The target is a beta-hydroxyacyl-ACP dehydratase from the Nitrospinae/Tectomicrobia group.

Target sequence: MIVSGGDKAMRFLYFDRITELESGKRIRAVKTFPLSEAYLNKHFSRAPLIPGSILVEAMSQITGWLVVYTHKCETSCVISLINNLEVPADLRAGATVELHGEIVDTGRRWSDCRAWVERDGERIASAERFVFPHFKEKNPEEVAKFYRDIGWIEPRWDWEAP

Starting nanobody, numbered sequentially along the chain: QVQLVESGGGLVQAGGSLRLSCAASGYTDDIHAIGWFRQAPGKEREGVAAMDLVLDSTLYADSVKGRFTISRDKGKNTVYLQMDSLKPEDTATYYCAADLVGSRGGYFDQWGQGTQVTVSS

Co-folded model of the target and the binder:
């Protein structure tokens, strides 16, 4: 679902809300795929399928935001490498999934992460390695506002005083 | 690397129309979404309209719904903002911006230089 209002209203997020966010460690989010989504595959006589590429982008989005959070929004990042990617061929509209991202290692210049997607407790998609090169963020305060916009529950900033 | 160039701004009387263009170049396959934003002097930048280029879905700010239309030329890396029934309140610098695949996502990281739109009463 896309959140309305100012800059945040113009965002295409492949997760509905963040449910857990721990600096340097992990992120969890949820996503429900509505039956009326315009992005569904070409019509057939069967129920619509969710493209695997949507799940890949969802995993990348949440994991990228974990990296940004961990570096106190002073770093931006873009993925440069994905290893051991597995996506389902049979996920259909109507499904609700839990999205997971974890930092394996992070430093000044790069972050190594992994991500996966679960449905009903079963892992249905995964990437064992996402590599994010880091770049200096031009607008850290503006980026920090993003976390209020994408979460029902305010993120904890225990390691950073506002 | 992606570069974005806006064009089509200008001076127009209230009730008139303008069409803005956002031409993308460079690694354009990395663009997930294009958005139009505007900023008037002394105000915060605000989103106007955006398009998900993978899904062709669109979003509009409430203040422009029914008056502005975002579209694209699938044969070219160009996104348009058709602005009809313009009001003096639409006066601003208009920017296009790109949300890149495989980034943190849901955030516009690449920005054009902007084009001025002035609507006189």
């Amino acid at each position: 679902m896309i959140v309305s209002g100012g800059d945040k209203a113009m965002r295409f997020l492949y997760f509905d809300r963040i449910t857990e966010l721990e600096s340097g460690k992990r992120i969890r989010a949820v996503k429900t795929f509505p039956l009326s989504e315009a992005y569904l595959n070409k019509h057939f006589s069967r129920a619509p399928l969710i493209p695997g590429s949507i799940l890949v982008e969802a995993m990348s989005q949440i994991t990228g935001w974990l990296v940004v959070y961990t570096h106190k929004c002073e770093t931006s990042c873009v993925i440069s490498l994905i290893n051991n990617l597995e996506v389902p061929a049979d996920l259909r509209a109507g499904a609700t999934v839990e999205l997971h991202g974890e930092i394996v290692d992070t430093g000044r210049r790069w972050s190594d992460c992994r991500a996966w997607v679960e449905r009903d407790g079963e892992r249905i998609a995964s990437a064992e390695r996402f590599v994010f090169p880091h770049f200096k963020e031009k607008n850290p305060e503006e980026v920090a506002k993003f976390y209020r916009d994408i979460g029902w529950i305010e993120p904890r900033w225990d390691w950073e005083a506002p | 690397q992606v570069q974005l160039v806006e064009s089509g701004g200008g001076l127009v009387q209230a009730g008139g129309s303008l069409r803005l263009s956002c031409a993308a170049s460079g690694y354009t396959d990395d663009i997930h979404a294009i958005g139009w934003f505007r900023q008037a002097p002394g105000k915060e930048r605000e989103g106007v309209a955006a398009m998900d280029l993978v899904l062709d879905s669109t979003l509009y700010a409430d203040s422009v719904k029914g008056r502005f239309t975002i579209s694209r030329d699938k044969g070219k890396n160009t996104v348009y903002l058709q602005m009809d029934s313009l009001k003096p309140e639409d006066t601003a610098t208009y920017y296009c911006a790109a949300d890149l695949v495989g980034s943190r996502g849901g955030y516009f990281d690449q920005w054009g230089q902007g084009t001025q739109v002035t609507v006189s009463s």

Every structure and every effect on binding described here comes from computation, not measurement.

## Mutant 1: H32L/D56M/S57R

H32L in CDR1 and D56M/S57R in CDR2 leave predicted binding about the same. H32 hydrogen-bonds to target Y14, which leucine cannot do, and L32 rests against target E57 instead. M56 reaches target A38, while the long R57 lies along target F12 and hydrogen-bonds to the backbone of L13. However, binder G102 loses its backbone bond to target I79, and binder D99 ends up near the like-charged E57. Gains and losses may cancel, and the start remains the working design.

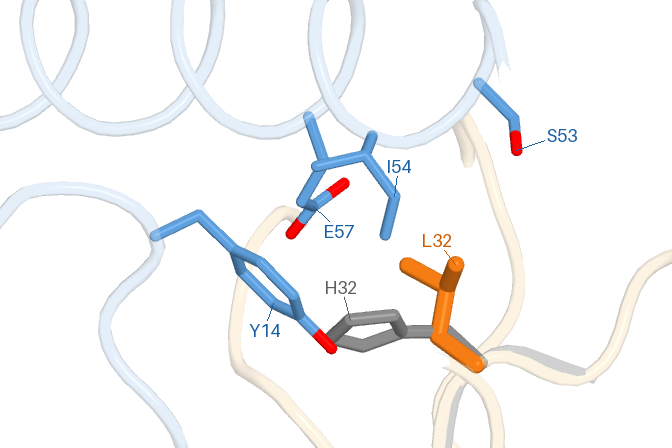
H32L near target Y14 and E57, with the old binder laid onto the new pose, the old side chain gray, the new one orange and target residues blue. The close-ups each come from a single predicted structure, whose polar contacts are dashed; the text goes by what most predictions agree on, which may be fewer bonds.

## Mutant 2: H32L/D99K

Pairing H32L with D99K in CDR3 makes no real difference to the modelled interaction. D99 only grazes target F12, whereas the positive K99 forms a salt bridge with target E57. L32 touches both Y14 and E57 on the target. The pose shifts, though, and the hydrogen bonds from binder H32 to target Y14 and from the binder R104 backbone to target W65 are lost, perhaps offsetting the bridge. Neither edit is kept.

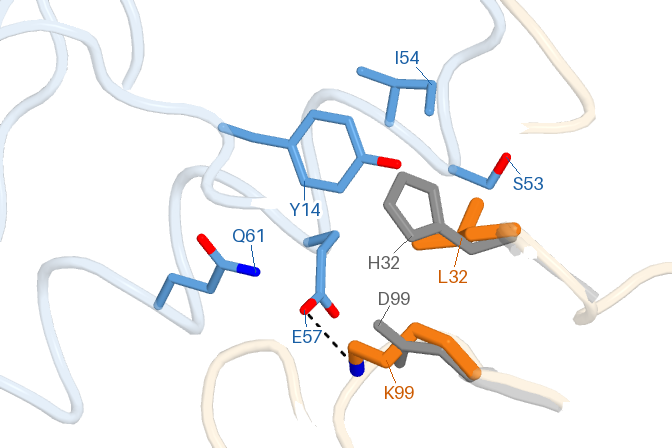
H32L/D99K near target Y14, E57 and Q61, with the old binder laid onto the new pose.

## Mutant 3: D99K/Y107E

D99K/Y107E, both in CDR3, is predicted to strengthen binding. K99 again pairs with target E57. Position 107 gives up its aromatic contact with target W65 and V143, and the glutamate forms a salt bridge with target R11, which the backbone of binder G105 now also hydrogen-bonds to. Matching both target charges plausibly explains the gain, though neither edit is tested alone. This becomes the working design.

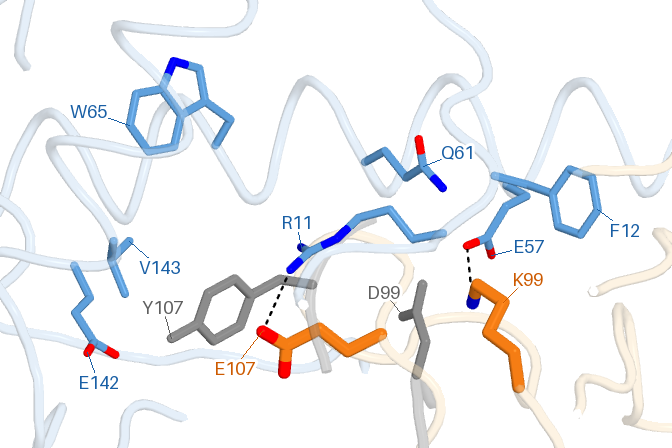
D99K/Y107E among target R11, E57, W65 and V143.

## Mutant 4: A50Y/M51A/D52Y

With A50Y/M51A/D52Y in CDR2, the modelled interaction gets much weaker, and no reliable pose emerges. In the working design, the small A50 sits against target M10 and F12, M51 hardly meets the target, and D52 touches F12 while hydrogen-bonding to target Y14. Two tyrosines may be too bulky here, and one replaces that bonding aspartate. The edits are dropped.

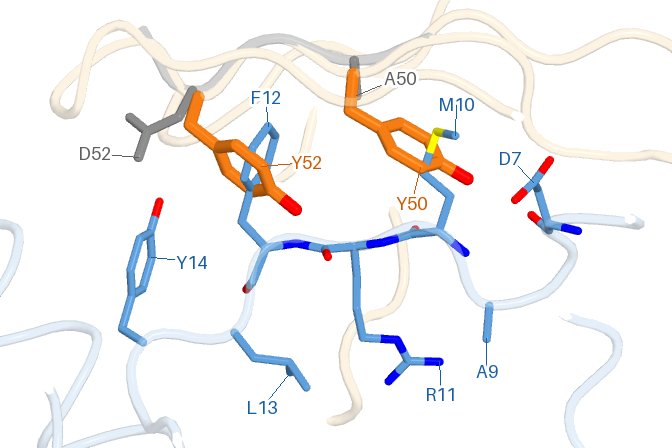
A50Y and D52Y near target M10, F12 and Y14, with the mutant laid onto the earlier pose.

## Mutant 5: H32L/G105R

Combining H32L with G105R in CDR3 is predicted to weaken binding sharply. The mutant cannot be placed with confidence, so only the old contacts are known: H32 against target E57, and the G105 backbone bonded to target R11. Since H32L was tolerated twice, suspicion falls on the arginine, whose charge could repel R11. The working design stays.

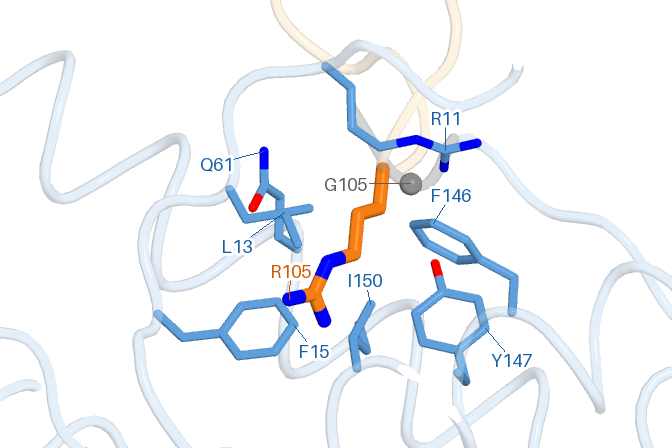
G105R near target R11, L13 and Q61, with the mutant laid onto the earlier pose.

## Mutant 6: M51V/L55F/S103D

Predicted binding falls steeply with M51V/L55F in CDR2 and S103D in CDR3, leaving no trustworthy pose. L55 had fitted against target P51 and I54, where a rigid ring may not fit. S103 had only brushed target E57 and V78, and an aspartate there could repel E57. The three effects cannot be separated, and none of the edits is kept.

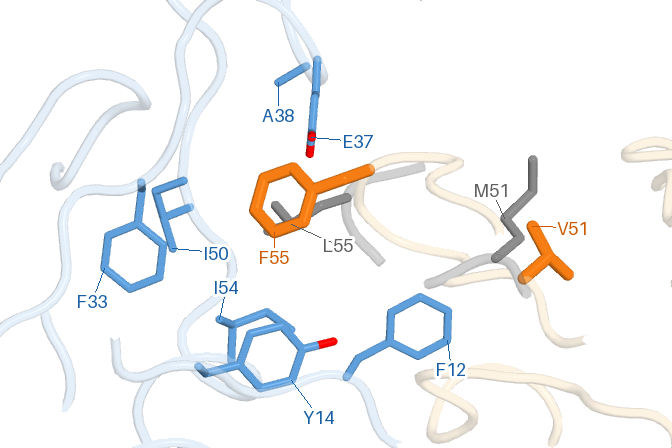
M51V and L55F near target F12, Y14, F33 and I54.

## Mutant 7: H32L/D56M/S57R

H32L/D56M/S57R returns, now on top of D99K/Y107E, and the modelled interaction gets stronger. L32 keeps the histidine's contact with target E57 and adds Y14. R57 again covers target F12 and bonds to the L13 backbone, which serine seems too short to do. M56 scarcely touches the target.

The difference from mutant 1 may lie at binder position 99, which now attracts target E57 instead of opposing it. All three edits join the working design.

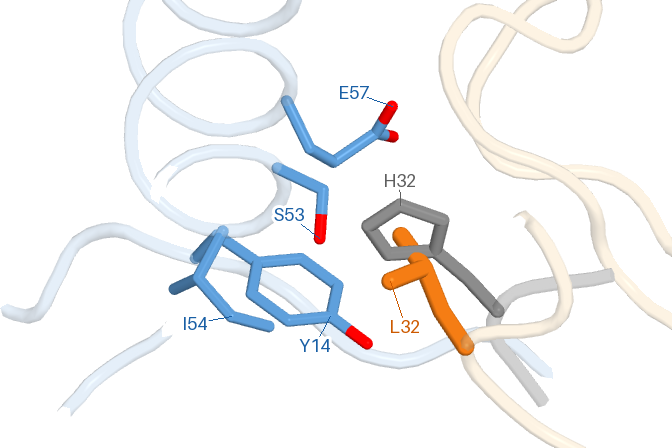
H32L beside target Y14, S53, I54 and E57.

## Mutant 8: D52S/G106L

D52S in CDR2 with G106L in CDR3 is predicted to weaken binding greatly, and the pose becomes uncertain. Serine may be too short to preserve the hydrogen bond from D52 to target Y14. G106 lies close to target R11, E57 and Q61 with little contact, so leucine could crowd that polar spot or restrict the loop. Both edits are discarded.

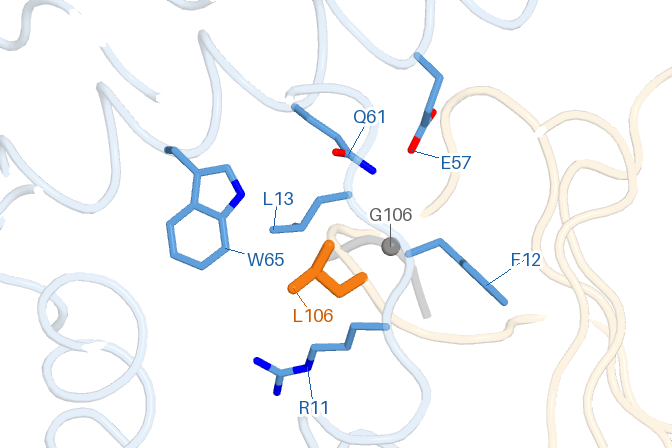
G106L among target R11, E57, Q61 and W65.

## Mutant 9: V101L/G106W

The modelled interaction gets weaker with V101L/G106W in CDR3. L101 touches target V56 just as the valine did, and the large W106 only skims target W65. Meanwhile, binder L32 loses target Y14, and binder R104 loses a hydrogen bond to target S76. The added bulk seems to disturb neighbors without gaining a useful surface, and the working design is unchanged.

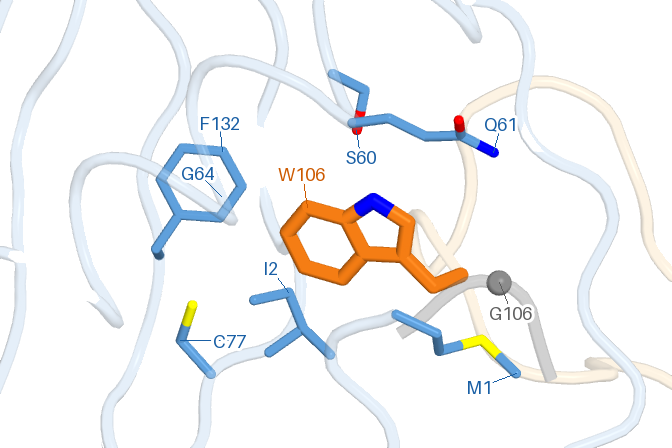
G106W near target S60, Q61, G64 and C77.

## Mutant 10: D52N

D52N, a single edit in CDR2, brings a large drop in predicted binding, with no dependable pose. Asparagine is about the size of aspartate, so crowding is unlikely. It is neutral, however, and a poorer hydrogen-bond acceptor. The carboxylate probably matters for the bond to target Y14 or for shaping CDR2, which also fits the serine and tyrosine mutants. D52 stays.

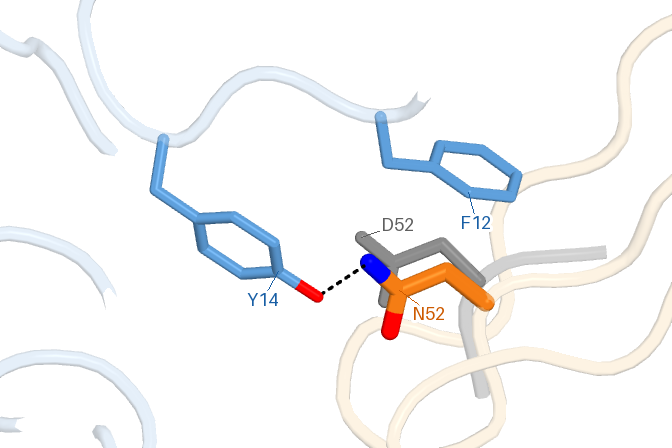
D52N beside target F12 and Y14.

## Mutant 11: L32V/A33W/K99M

L32V/A33W in CDR1 plus K99M in CDR3 is predicted to weaken binding severely. The nanobody adopts a different pose, with V32 against target S23 and Y69, W33 just brushing Y69, and M99 making no steady contact. Methionine cannot form the salt bridge to target E57, and tryptophan may not fit where A33 met target F12. Either could displace the binder, and the mutant is set aside.

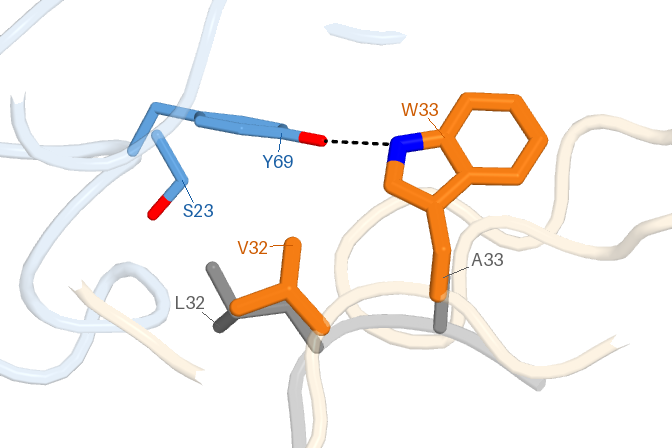
L32V and A33W near target S23 and Y69, with the old binder laid onto the new pose.

## Mutant 12: L59H/R104F/G106P

With L59H in CDR2 and R104F/G106P in CDR3, predicted binding is far weaker and no convincing complex forms. Histidine puts a polar ring where L59 met the hydrophobic M10 and F12 of the target. Phenylalanine cannot reproduce the hydrogen bond from R104 to target S76, and proline restricts a backbone that glycine left flexible. Any of these could contribute, and none is carried forward.

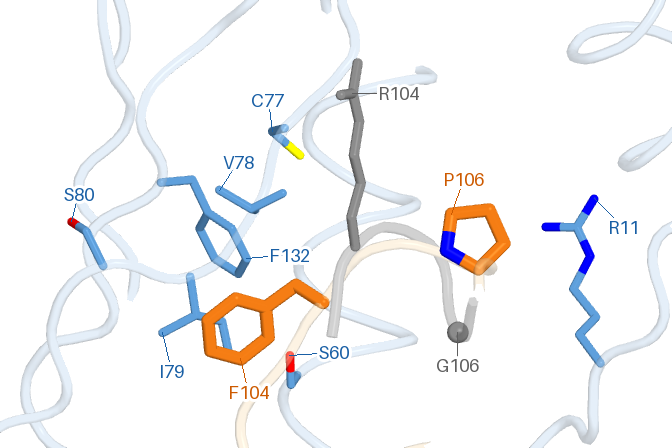
R104F and G106P near target R11, C77 and V78, with the mutant laid onto the earlier pose.

## Mutant 13: R104W

R104W in CDR3 leaves the modelled interaction essentially unchanged. The arginine bonded to target S76 and touched V78. Tryptophan instead settles against target G64, W65, V68 and C77, and hydrogen-bonds to the C77 backbone. The contacts do not explain why this broader fit brings no gain, but arginine is evidently not essential here. The working design keeps R104.

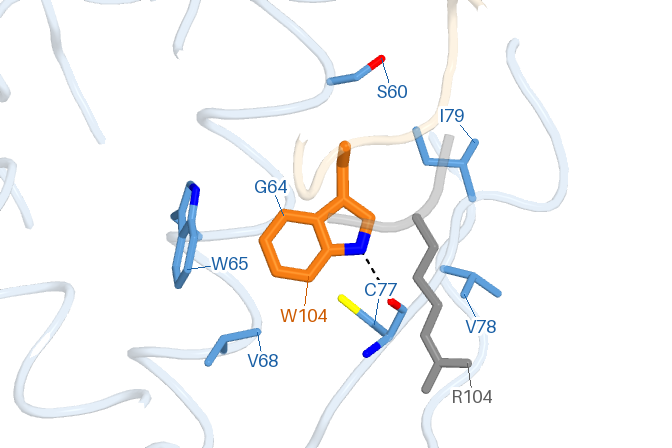
R104W among target G64, W65, V68 and C77, with the old binder laid onto the new pose.

## Mutant 14: G105Y

G105Y in CDR3 is predicted to strengthen binding. The backbone hydrogen bond to target R11 survives, and the new ring lies against target W65, V68, S76, E137 and V143, with a hydrogen bond to E137. Tyrosine suits a largely hydrophobic patch with an acidic edge, and it appears to fill space that glycine left empty. As the only edit, it earns the credit and enters the working design.

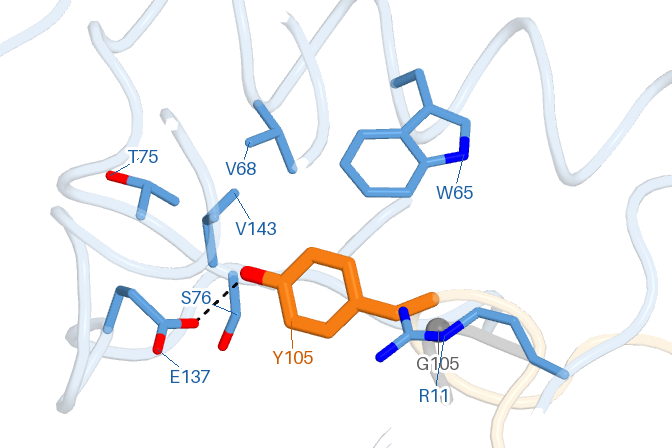
G105Y among target R11, W65, V68, E137 and V143.

## Mutant 15: F108L

The modelled interaction gets much weaker with F108L in CDR3. F108 rests on target F12, while the smaller leucine finds no steady partner. The pose shifts, and binder Y105 loses both its backbone bond to target R11 and its contact with V68. The phenyl ring probably helps seat the whole loop, so F108 is retained.

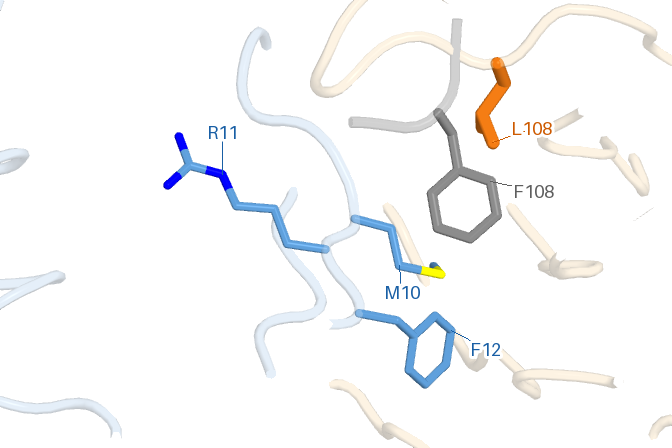
F108L near target M10, R11 and F12.

## Mutant 16: L32K/V101Q

L32K in CDR1 with V101Q in CDR3 weakens predicted binding drastically, and the pose cannot be trusted. L32 had rested against target E57, and V101 against target V56. Lysine might look like a match for E57, but binder K99 already pairs with it, and glutamine makes a hydrophobic contact polar. Both are possible causes, and neither edit is kept.

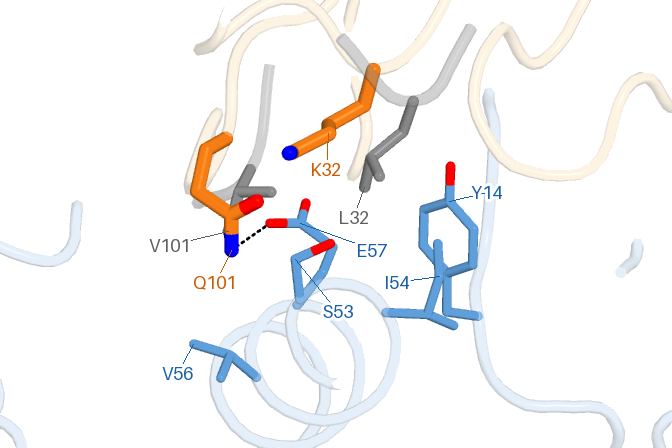
L32K and V101Q near target Y14, V56 and E57.

## Mutant 17: A33V/Y105R

A33V in CDR1 with Y105R in CDR3 is predicted to weaken binding heavily, with no credible pose. Branched valine may crowd target F12, where A33 sits. Arginine removes the ring that covered target W65, V68 and V143, and again puts a positive charge near target R11, although it is never tested alone. The working design stands.

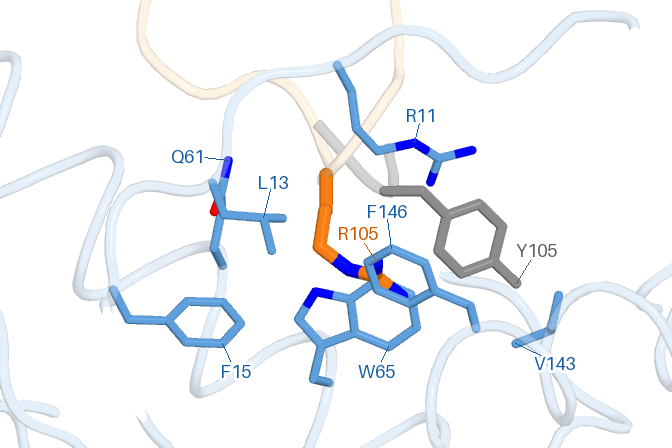
Y105R near target R11, W65 and V143, with the mutant laid onto the earlier pose.

## What the target wants

The best design is mutant 14, carrying H32L/D56M/S57R/D99K/G105Y/Y107E. It is predicted to bind far more strongly than the start, with moderate confidence in the modelled interface.

Final sequence: QVQLVESGGGLVQAGGSLRLSCAASGYTDDILAIGWFRQAPGKEREGVAAMDLVLMRTLYADSVKGRFTISRDKGKNTVYLQMDSLKPEDTATYYCAAKLVGSRYGEFDQWGQGTQVTVSS

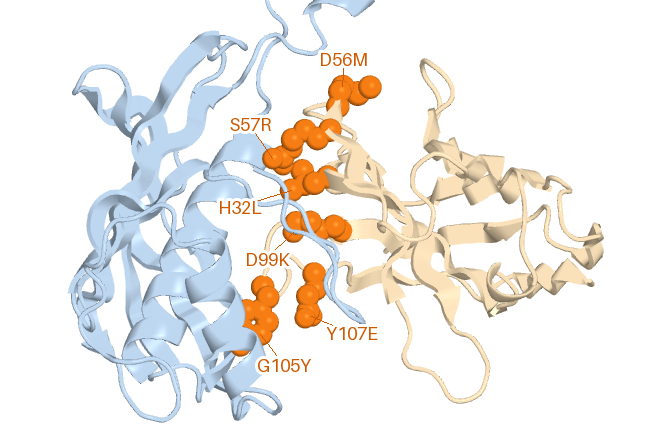
The final complex, with the target pale blue, the binder pale orange and side chains that differ from the start as orange spheres.

The predictions favor surrounding target F12 with small residues at binder positions 33 and 50, leucine at 59, the long R57 and an aromatic ring at 108. They favor aspartate at 52 for target Y14, lysine at 99 for target E57, and tyrosine at 105 for the patch around target W65, V68 and E137. Aliphatic residues suit binder positions 32, 55 and 101. Position 104 accepts arginine or tryptophan, while M56 and E107 arrive with other edits and hold no steady contact in the final model.

The clearest edits to avoid are D52N and F108L, each damaging on its own. On evidence from combined edits only, the predictions also disfavor bulk at binder positions 33 and 50, polar replacements at 59 and 101, arginine at 105, and replacing G106.